# Editing a nanobody against the type III effector Maj

Target, type III effector Maj: MAAIEKQYLYTPKAFSCGKVASPADKNQGSAKLFSFAKLNKLSKDTTLQCFGRYYREDVLKNPSGADHGNIRNFMEFGWDGVSFPDGLALKEK

Starting nanobody, numbered sequentially along the chain: QVQLVETGGGLVQPGGSLKLSCAASGSTSSINAMGWYRQAPGKQRELVATMVRNIPFYSEDSVKGRFTISRDNAKNTVYLQMNSLKPEDTAVYYCNAEDRERGGEHYWGQGTQVTVSS

Modelled complex:
């Protein structure tokens, strides 16, 4: 995440992923990663891999868990489920 | 069409180091991610590290400070420096590239064998 902020201007933004809605003061790690991935046109699978251990360990190894709602909803709904009504949280410098 | 060529694999003792290289050629201007996956016998292919627009992403379990991904944009080459190698790192390491203009289509190299054994 820190490396992203070296190359991009971050502004807190509200977003939704599937059934999870996040205001601009919540879940901004996911907001950054989804914004980064959308700007770079990453596939669903590559975007999931970029979540690292949160995806591969916390979510995949606990399919009935309730944590990481944005990751779990992104797995189900894909890019069609991601919305930034006030624009992406990242802008190229 | 993108072609990926891996080099740098081999046999090393535990605690040793290797540096893998993957050179991309062909229509490389739309590649948005390059990185490394690995597959041990009888296991699924798993991410090791990927570089997305000069930002590295690592698999947490396999790379706790032992592996470093880097990229030379002038050569369209991605590197994986592997230190403190363990027998559990033994696998075929595959280079991967994702093309943003082809709907995220992945290109794969032929793989390079890394064997960590005393």

All structures and binding outcomes here come from computational prediction, not from laboratory measurement.

## Y58Q

The binder's Y58, in CDR2, makes a backbone hydrogen bond to the target's R56. With glutamine here, the candidate ranks about level with the starting design, which remains the current lead. Q58 has no persistent contact with the target, so that hydrogen bond seems to contribute little.

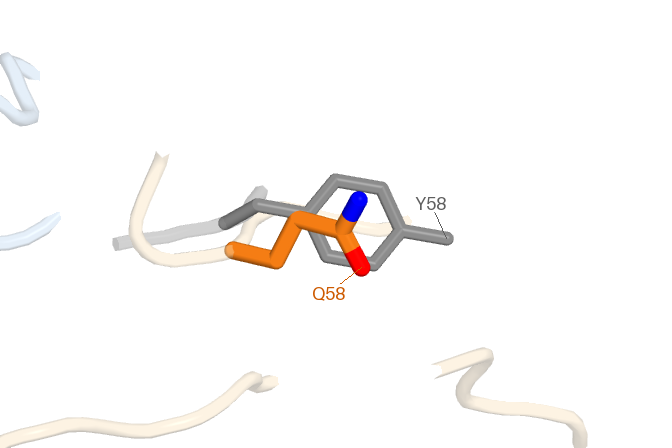
Y58Q has no target residue near enough to draw; in the close-ups, old side chains are gray, new ones orange and target residues blue. In every panel, a dashed line is a polar contact in that particular model; only those that persist from model to model count as bonds in the text.

## N32A

In CDR1, N32 hydrogen-bonds to the backbone of the target's N40 and K41, where a helix gives way to a loop. Alanine leaves predicted affinity essentially unchanged and is not kept. It only grazes the target's N40 and L42, which suggests that the amide's hydrogen bonds are dispensable.

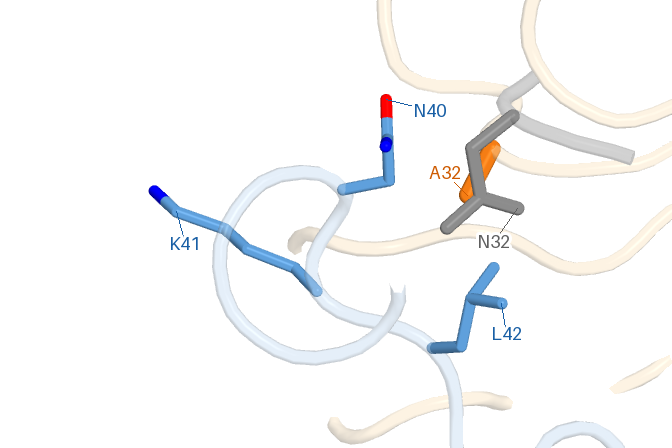
N32A with target residues N40, K41 and L42.

## R100K

R100, in CDR3, lies against the target's K41. Swapping it for lysine makes no real difference to the modelled interaction, and the lead stays. K100 rests on K41 too, so the contact apparently does not need arginine's guanidinium group.

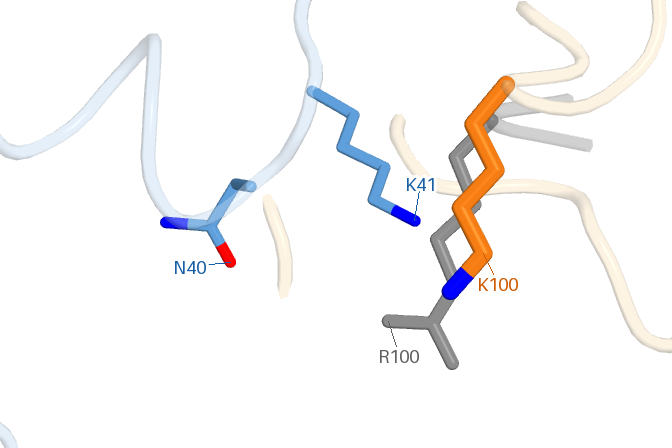
R100K beside the target's N40 and K41.

## V52F + I55E

Both edits fall in CDR2. V52 sits on the target's F36 and L42, while I55 shares F36 and reaches A3, I4 and Q7 in the N-terminal helix. Predicted affinity decreases sharply, and the pair is discarded.

The candidate has no reliable docking position from which to read contacts. Phenylalanine may crowd a space suited to valine, and glutamate would put a charge on a largely nonpolar surface. Either could be responsible, and this candidate cannot separate them.

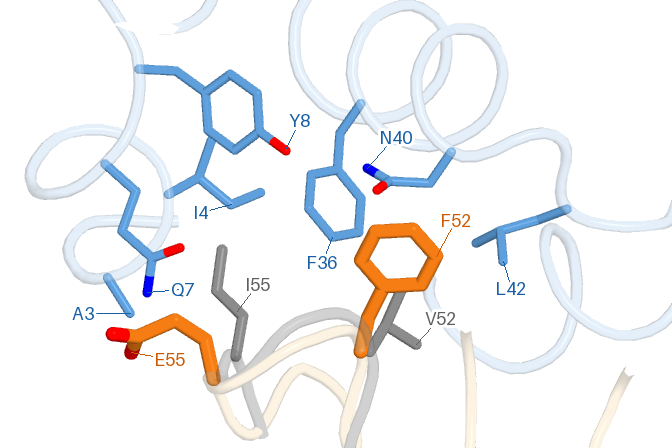
V52F + I55E laid onto the earlier pose, with target residues A3, I4, Q7, Y8, F36, N40 and L42.

## R100W

This edit puts a large, uncharged ring system in place of the arginine that leans on the target's K41. The ranking hardly moves, so arginine stays. W100 lies against K41 much as arginine and lysine do, and neither charge nor precise shape appears to matter much here.

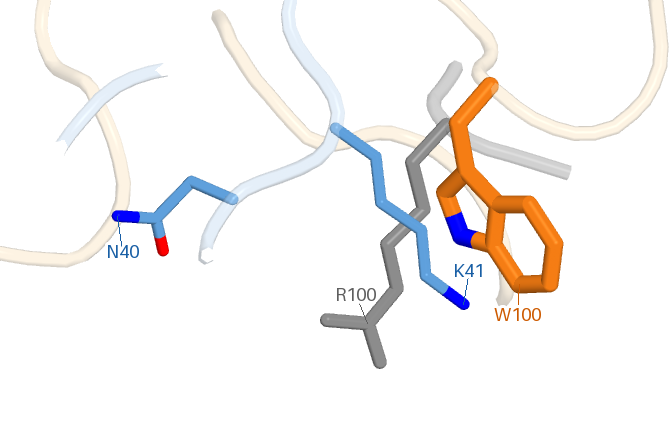
R100W next to the target's N40 and K41.

## F57G

The ring of F57, in CDR2, rests on the target's F36 and C50, bridging two helices. Glycine is predicted to impair binding severely and is dropped. The model no longer places the binder with confidence. Removing the side chain probably leaves a gap in the hydrophobic contact, and glycine's flexibility may also loosen CDR2.

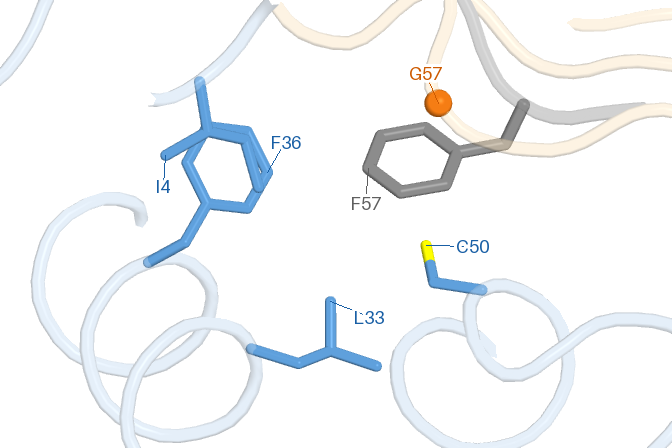
F57G overlaid on the earlier pose, with the target's I4, L33, F36 and C50.

## R53L

The binder's R53, also in CDR2, lies along the target's N40 and forms a salt bridge with its E92. With leucine, the modelled interaction gets weaker, and the lead is unchanged. The resulting pose is uncertain, but leucine has neither the reach nor the charged, hydrogen-bonding tip that these polar neighbours seem to favor.

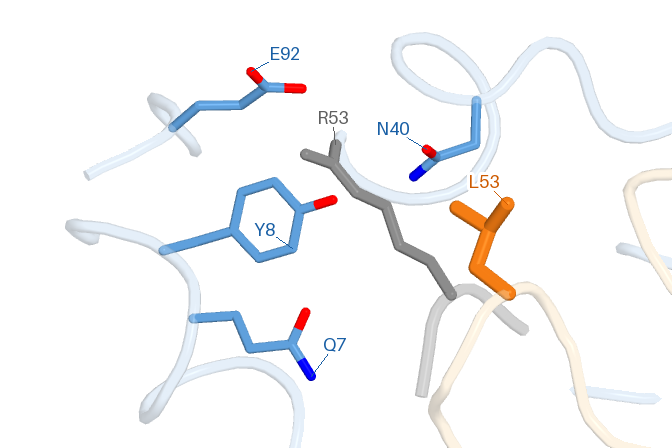
R53L with target residues Q7, Y8, N40 and E92.

## E98Y

E98, in CDR3, nestles against the target's loop residue S43 and hydrogen-bonds to its backbone, its side chain and nearby T46. The tyrosine candidate ranks lower and is set aside. No dependable pose emerges. A carboxylate can accept several hydrogen bonds in a compact space, an arrangement that one hydroxyl on a bulky ring is unlikely to reproduce.

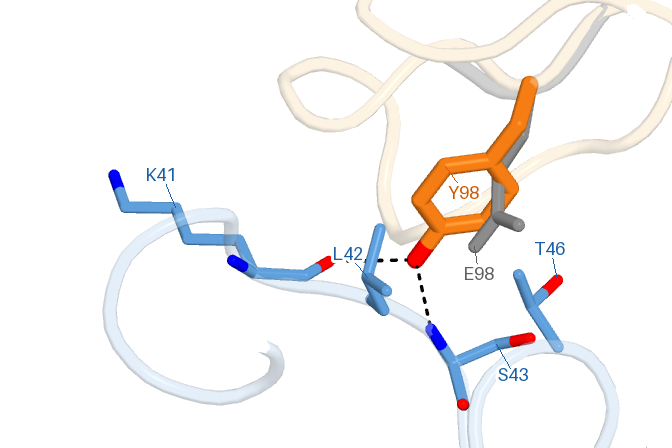
E98Y beside the target's K41, L42, S43 and T46.

## V52D

Here V52 is edited alone, putting aspartate where valine meets the target's F36 and L42. Predicted affinity decreases steeply, and valine is retained. The binder's placement becomes unreliable, plausibly because burying a carboxylate against two hydrophobic side chains costs it water and offers no partner in return. Position 52 is therefore sensitive in its own right, though this does not settle which edit mattered in V52F + I55E.

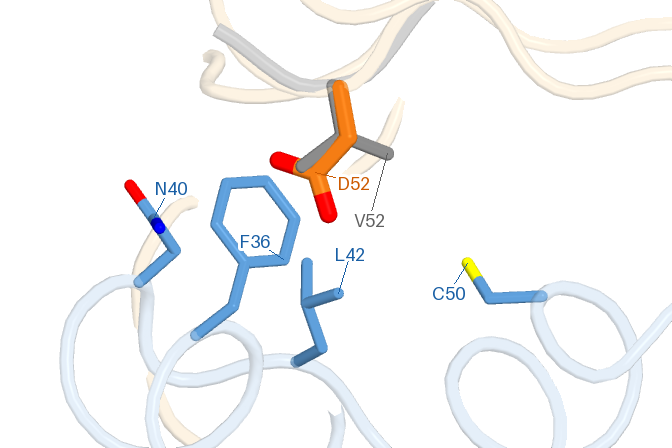
V52D superposed on the earlier pose, with target residues F36, N40, L42 and C50.

## N54D

N54, in CDR2, only brushes the target's Q7. Aspartate leaves the modelled interaction about as strong as before and is not adopted. D54 makes the same glancing contact, and at the rim of the interface its charge can probably stay in water.

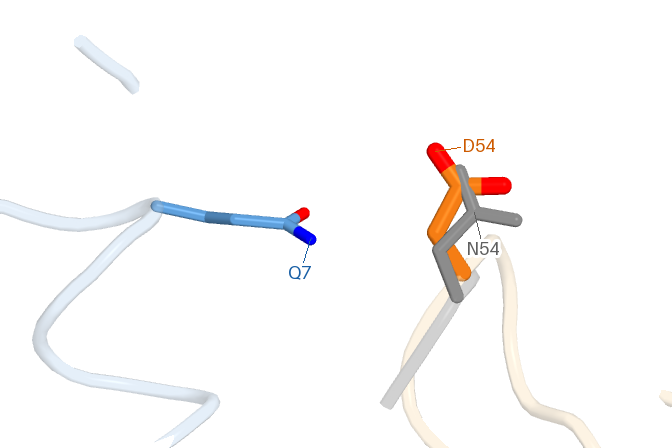
N54D near the target's Q7.

## E98K

This edit reverses the charge of the glutamate that hydrogen-bonds to the target's S43 and T46. It is predicted to impair binding and is not carried forward. The docking is again uncertain. Lysine's ammonium group donates hydrogen bonds but cannot accept them, so, like tyrosine, it is probably a poor substitute for the carboxylate.

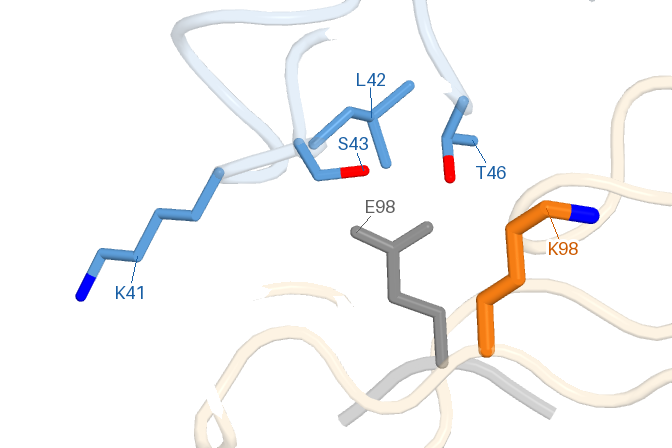
E98K with the target's K41, L42, S43 and T46.

## N32D

Aspartate keeps the shape of N32, which bonds to the backbone of the target's N40 and K41, but adds a negative charge. The candidate ranks lower, so asparagine stays. There is no trustworthy pose to inspect. Since alanine is tolerated, lost hydrogen bonds alone are an unlikely cause. More plausibly, the carboxylate is repelled by backbone carbonyl oxygens at the end of the target's helix.

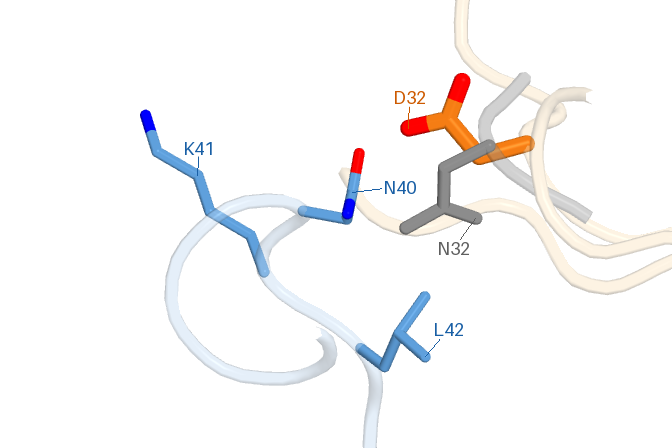
N32D alongside target residues N40, K41 and L42.

## P56L + F57L

These edits are neighbours in CDR2, where P56 has no lasting target contact and F57 covers the target's F36 and C50. Predicted affinity increases, and the candidate becomes the current lead.

L57 keeps the contacts with F36 and C50, while L56 just reaches the target's A3 and I4. Elsewhere, the binder's framework residue E46 now lies against the target's R56 and forms a salt bridge with it, and the binder's N54 gains a hydrogen bond to the target's Q7. The binder's N32 loses its bond to the K41 backbone, and its R53 no longer packs against N40.

These scattered changes suggest that the binder settles a little differently, although neither edit can be credited alone. Taken with F57G, the result implies that position 57 needs hydrophobic bulk but not necessarily a ring.

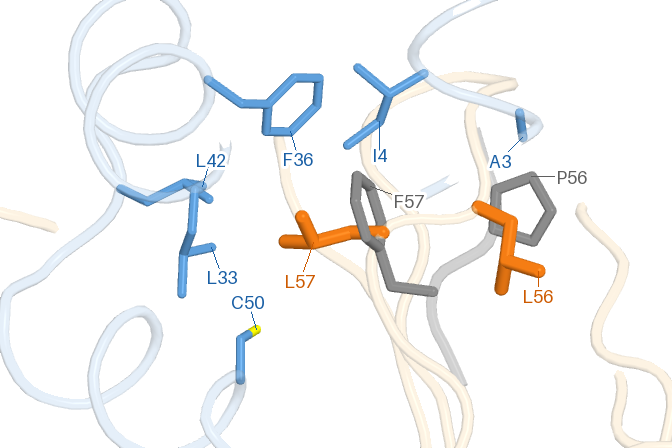
P56L + F57L, with the old binder laid onto the new pose and the target's A3, I4, L33, F36, L42 and C50 drawn.

## A33L

In the current lead, A33 of CDR1 makes only faint contact with the target's L42. Leucine is predicted to improve binding, and this candidate takes over as the lead. L33 packs properly against L42. The longer side chain probably fills space that alanine leaves open, extending the hydrophobic contact that the binder's V52 makes with the same residue.

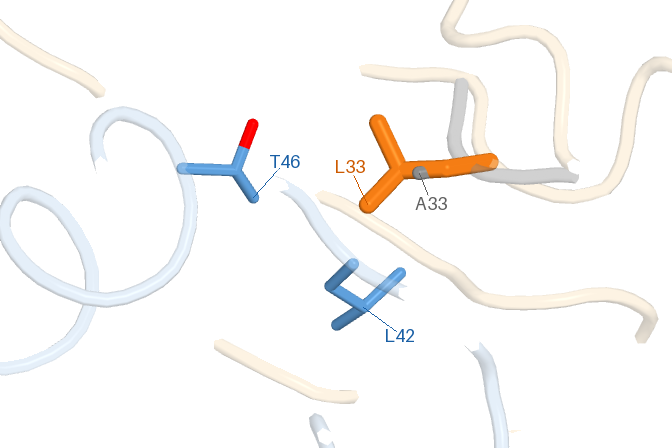
A33L with the target's L42 and T46.

## E98D

Aspartate preserves the charge of E98, still bonded to the target's S43 and T46, but is one methylene shorter. The modelled interaction gets weaker, and the edit is dropped. D98 keeps the hydrogen bond to T46 but loses the contacts with S43, and the binder's R100 no longer rests on the target's K41. Charge alone seems insufficient: the carboxylate apparently needs glutamate's length to reach both partners.

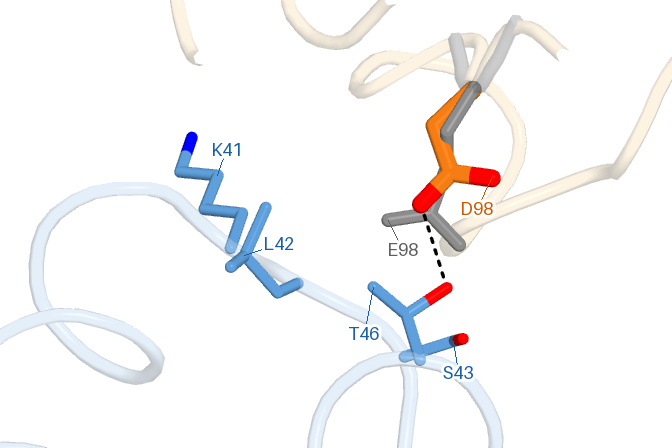
E98D beside target residues K41, L42, S43 and T46.

## H106Q

H106, in CDR3, hydrogen-bonds to the target's S43. With glutamine the candidate ranks higher and becomes the current lead. Q106 gives up that bond and only skims the target's S43, D45 and T46. A flexible amide may sit more comfortably at this polar edge than a ring, but the contacts do not explain the gain.

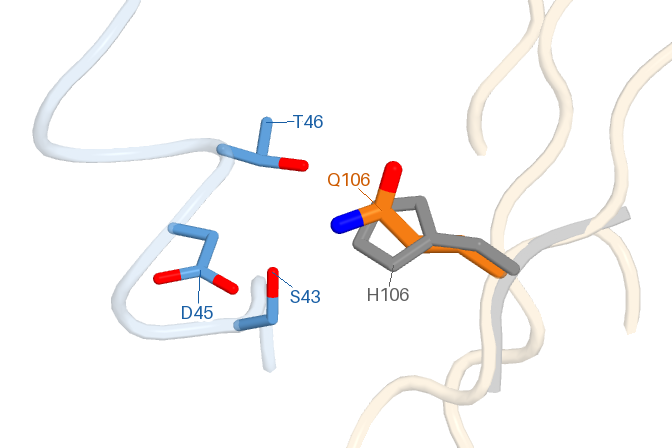
H106Q with the target's S43, D45 and T46.

## R100K on the current lead

In this background, the binder's R100 holds its positive charge close to that of the target's K41. Lysine again leaves predicted affinity about where it is, and the lead stands. K100 packs against K41 but is still positive, so it probably does little to relieve any repulsion.

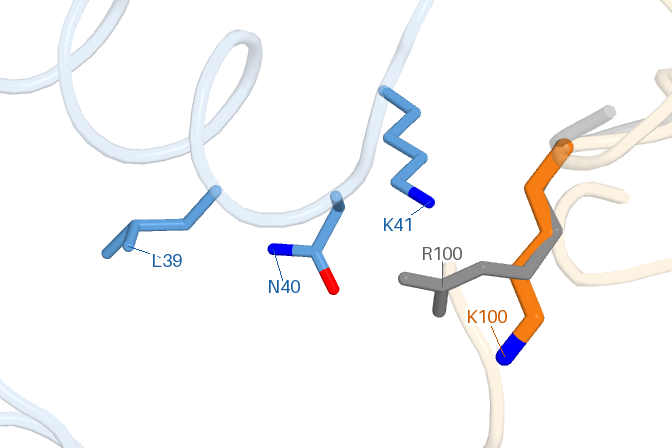
R100K near the target's L39, N40 and K41.

## The final design

The best design carries A33L + P56L + F57L + H106Q. It ranks far higher than the starting nanobody, and its interface is predicted with confidence.

Final sequence: QVQLVETGGGLVQPGGSLKLSCAASGSTSSINLMGWYRQAPGKQRELVATMVRNILLYSEDSVKGRFTISRDNAKNTVYLQMNSLKPEDTAVYYCNAEDRERGGEQYWGQGTQVTVSS

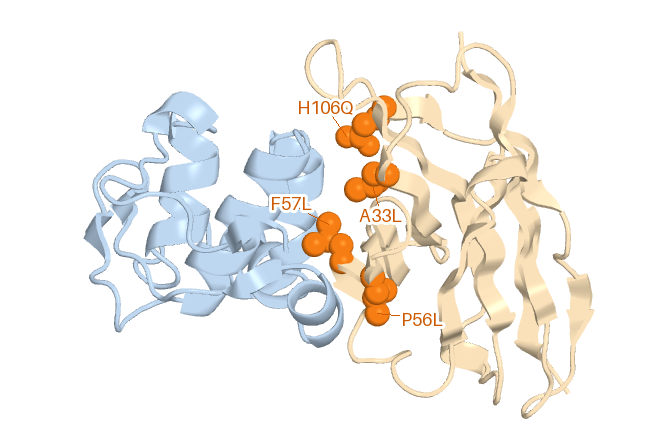
The final complex, with the target pale blue, the binder pale orange and the side chains that differ from the start shown as orange spheres.

## What this target wants from a binder

Above all, the predictions favor well-fitted hydrophobic side chains over the target's F36, L42 and C50. The binder supplies V52, L57 and L33, with I55 extending the patch to the target's I4 and Q7. Leucine at 56 is supported only together with L57, and I55 is never edited alone.

Around this patch, the predictions favor specific polar groups. Binder position 98 prefers glutamate to tyrosine, lysine or aspartate, probably because its carboxylate reaches both S43 and T46 of the target. Position 53 prefers arginine to leucine, and in the final model it hydrogen-bonds to the target's Y8 and N40. Glutamine outranks histidine at 106, for unclear reasons. The framework's E46, E60 and D61 form salt bridges in the region of the target's R53 and R56, though no edit tests their contribution.

Binder positions 54, 58 and 100 tolerate the substitutions tried, and 32 accepts alanine. The predictions argue against aspartate at 32 or 52, glycine at 57, and V52F combined with I55E. In short, they favor keeping the hydrophobic patch filled and uncharged, with the glutamate at 98 intact beside it.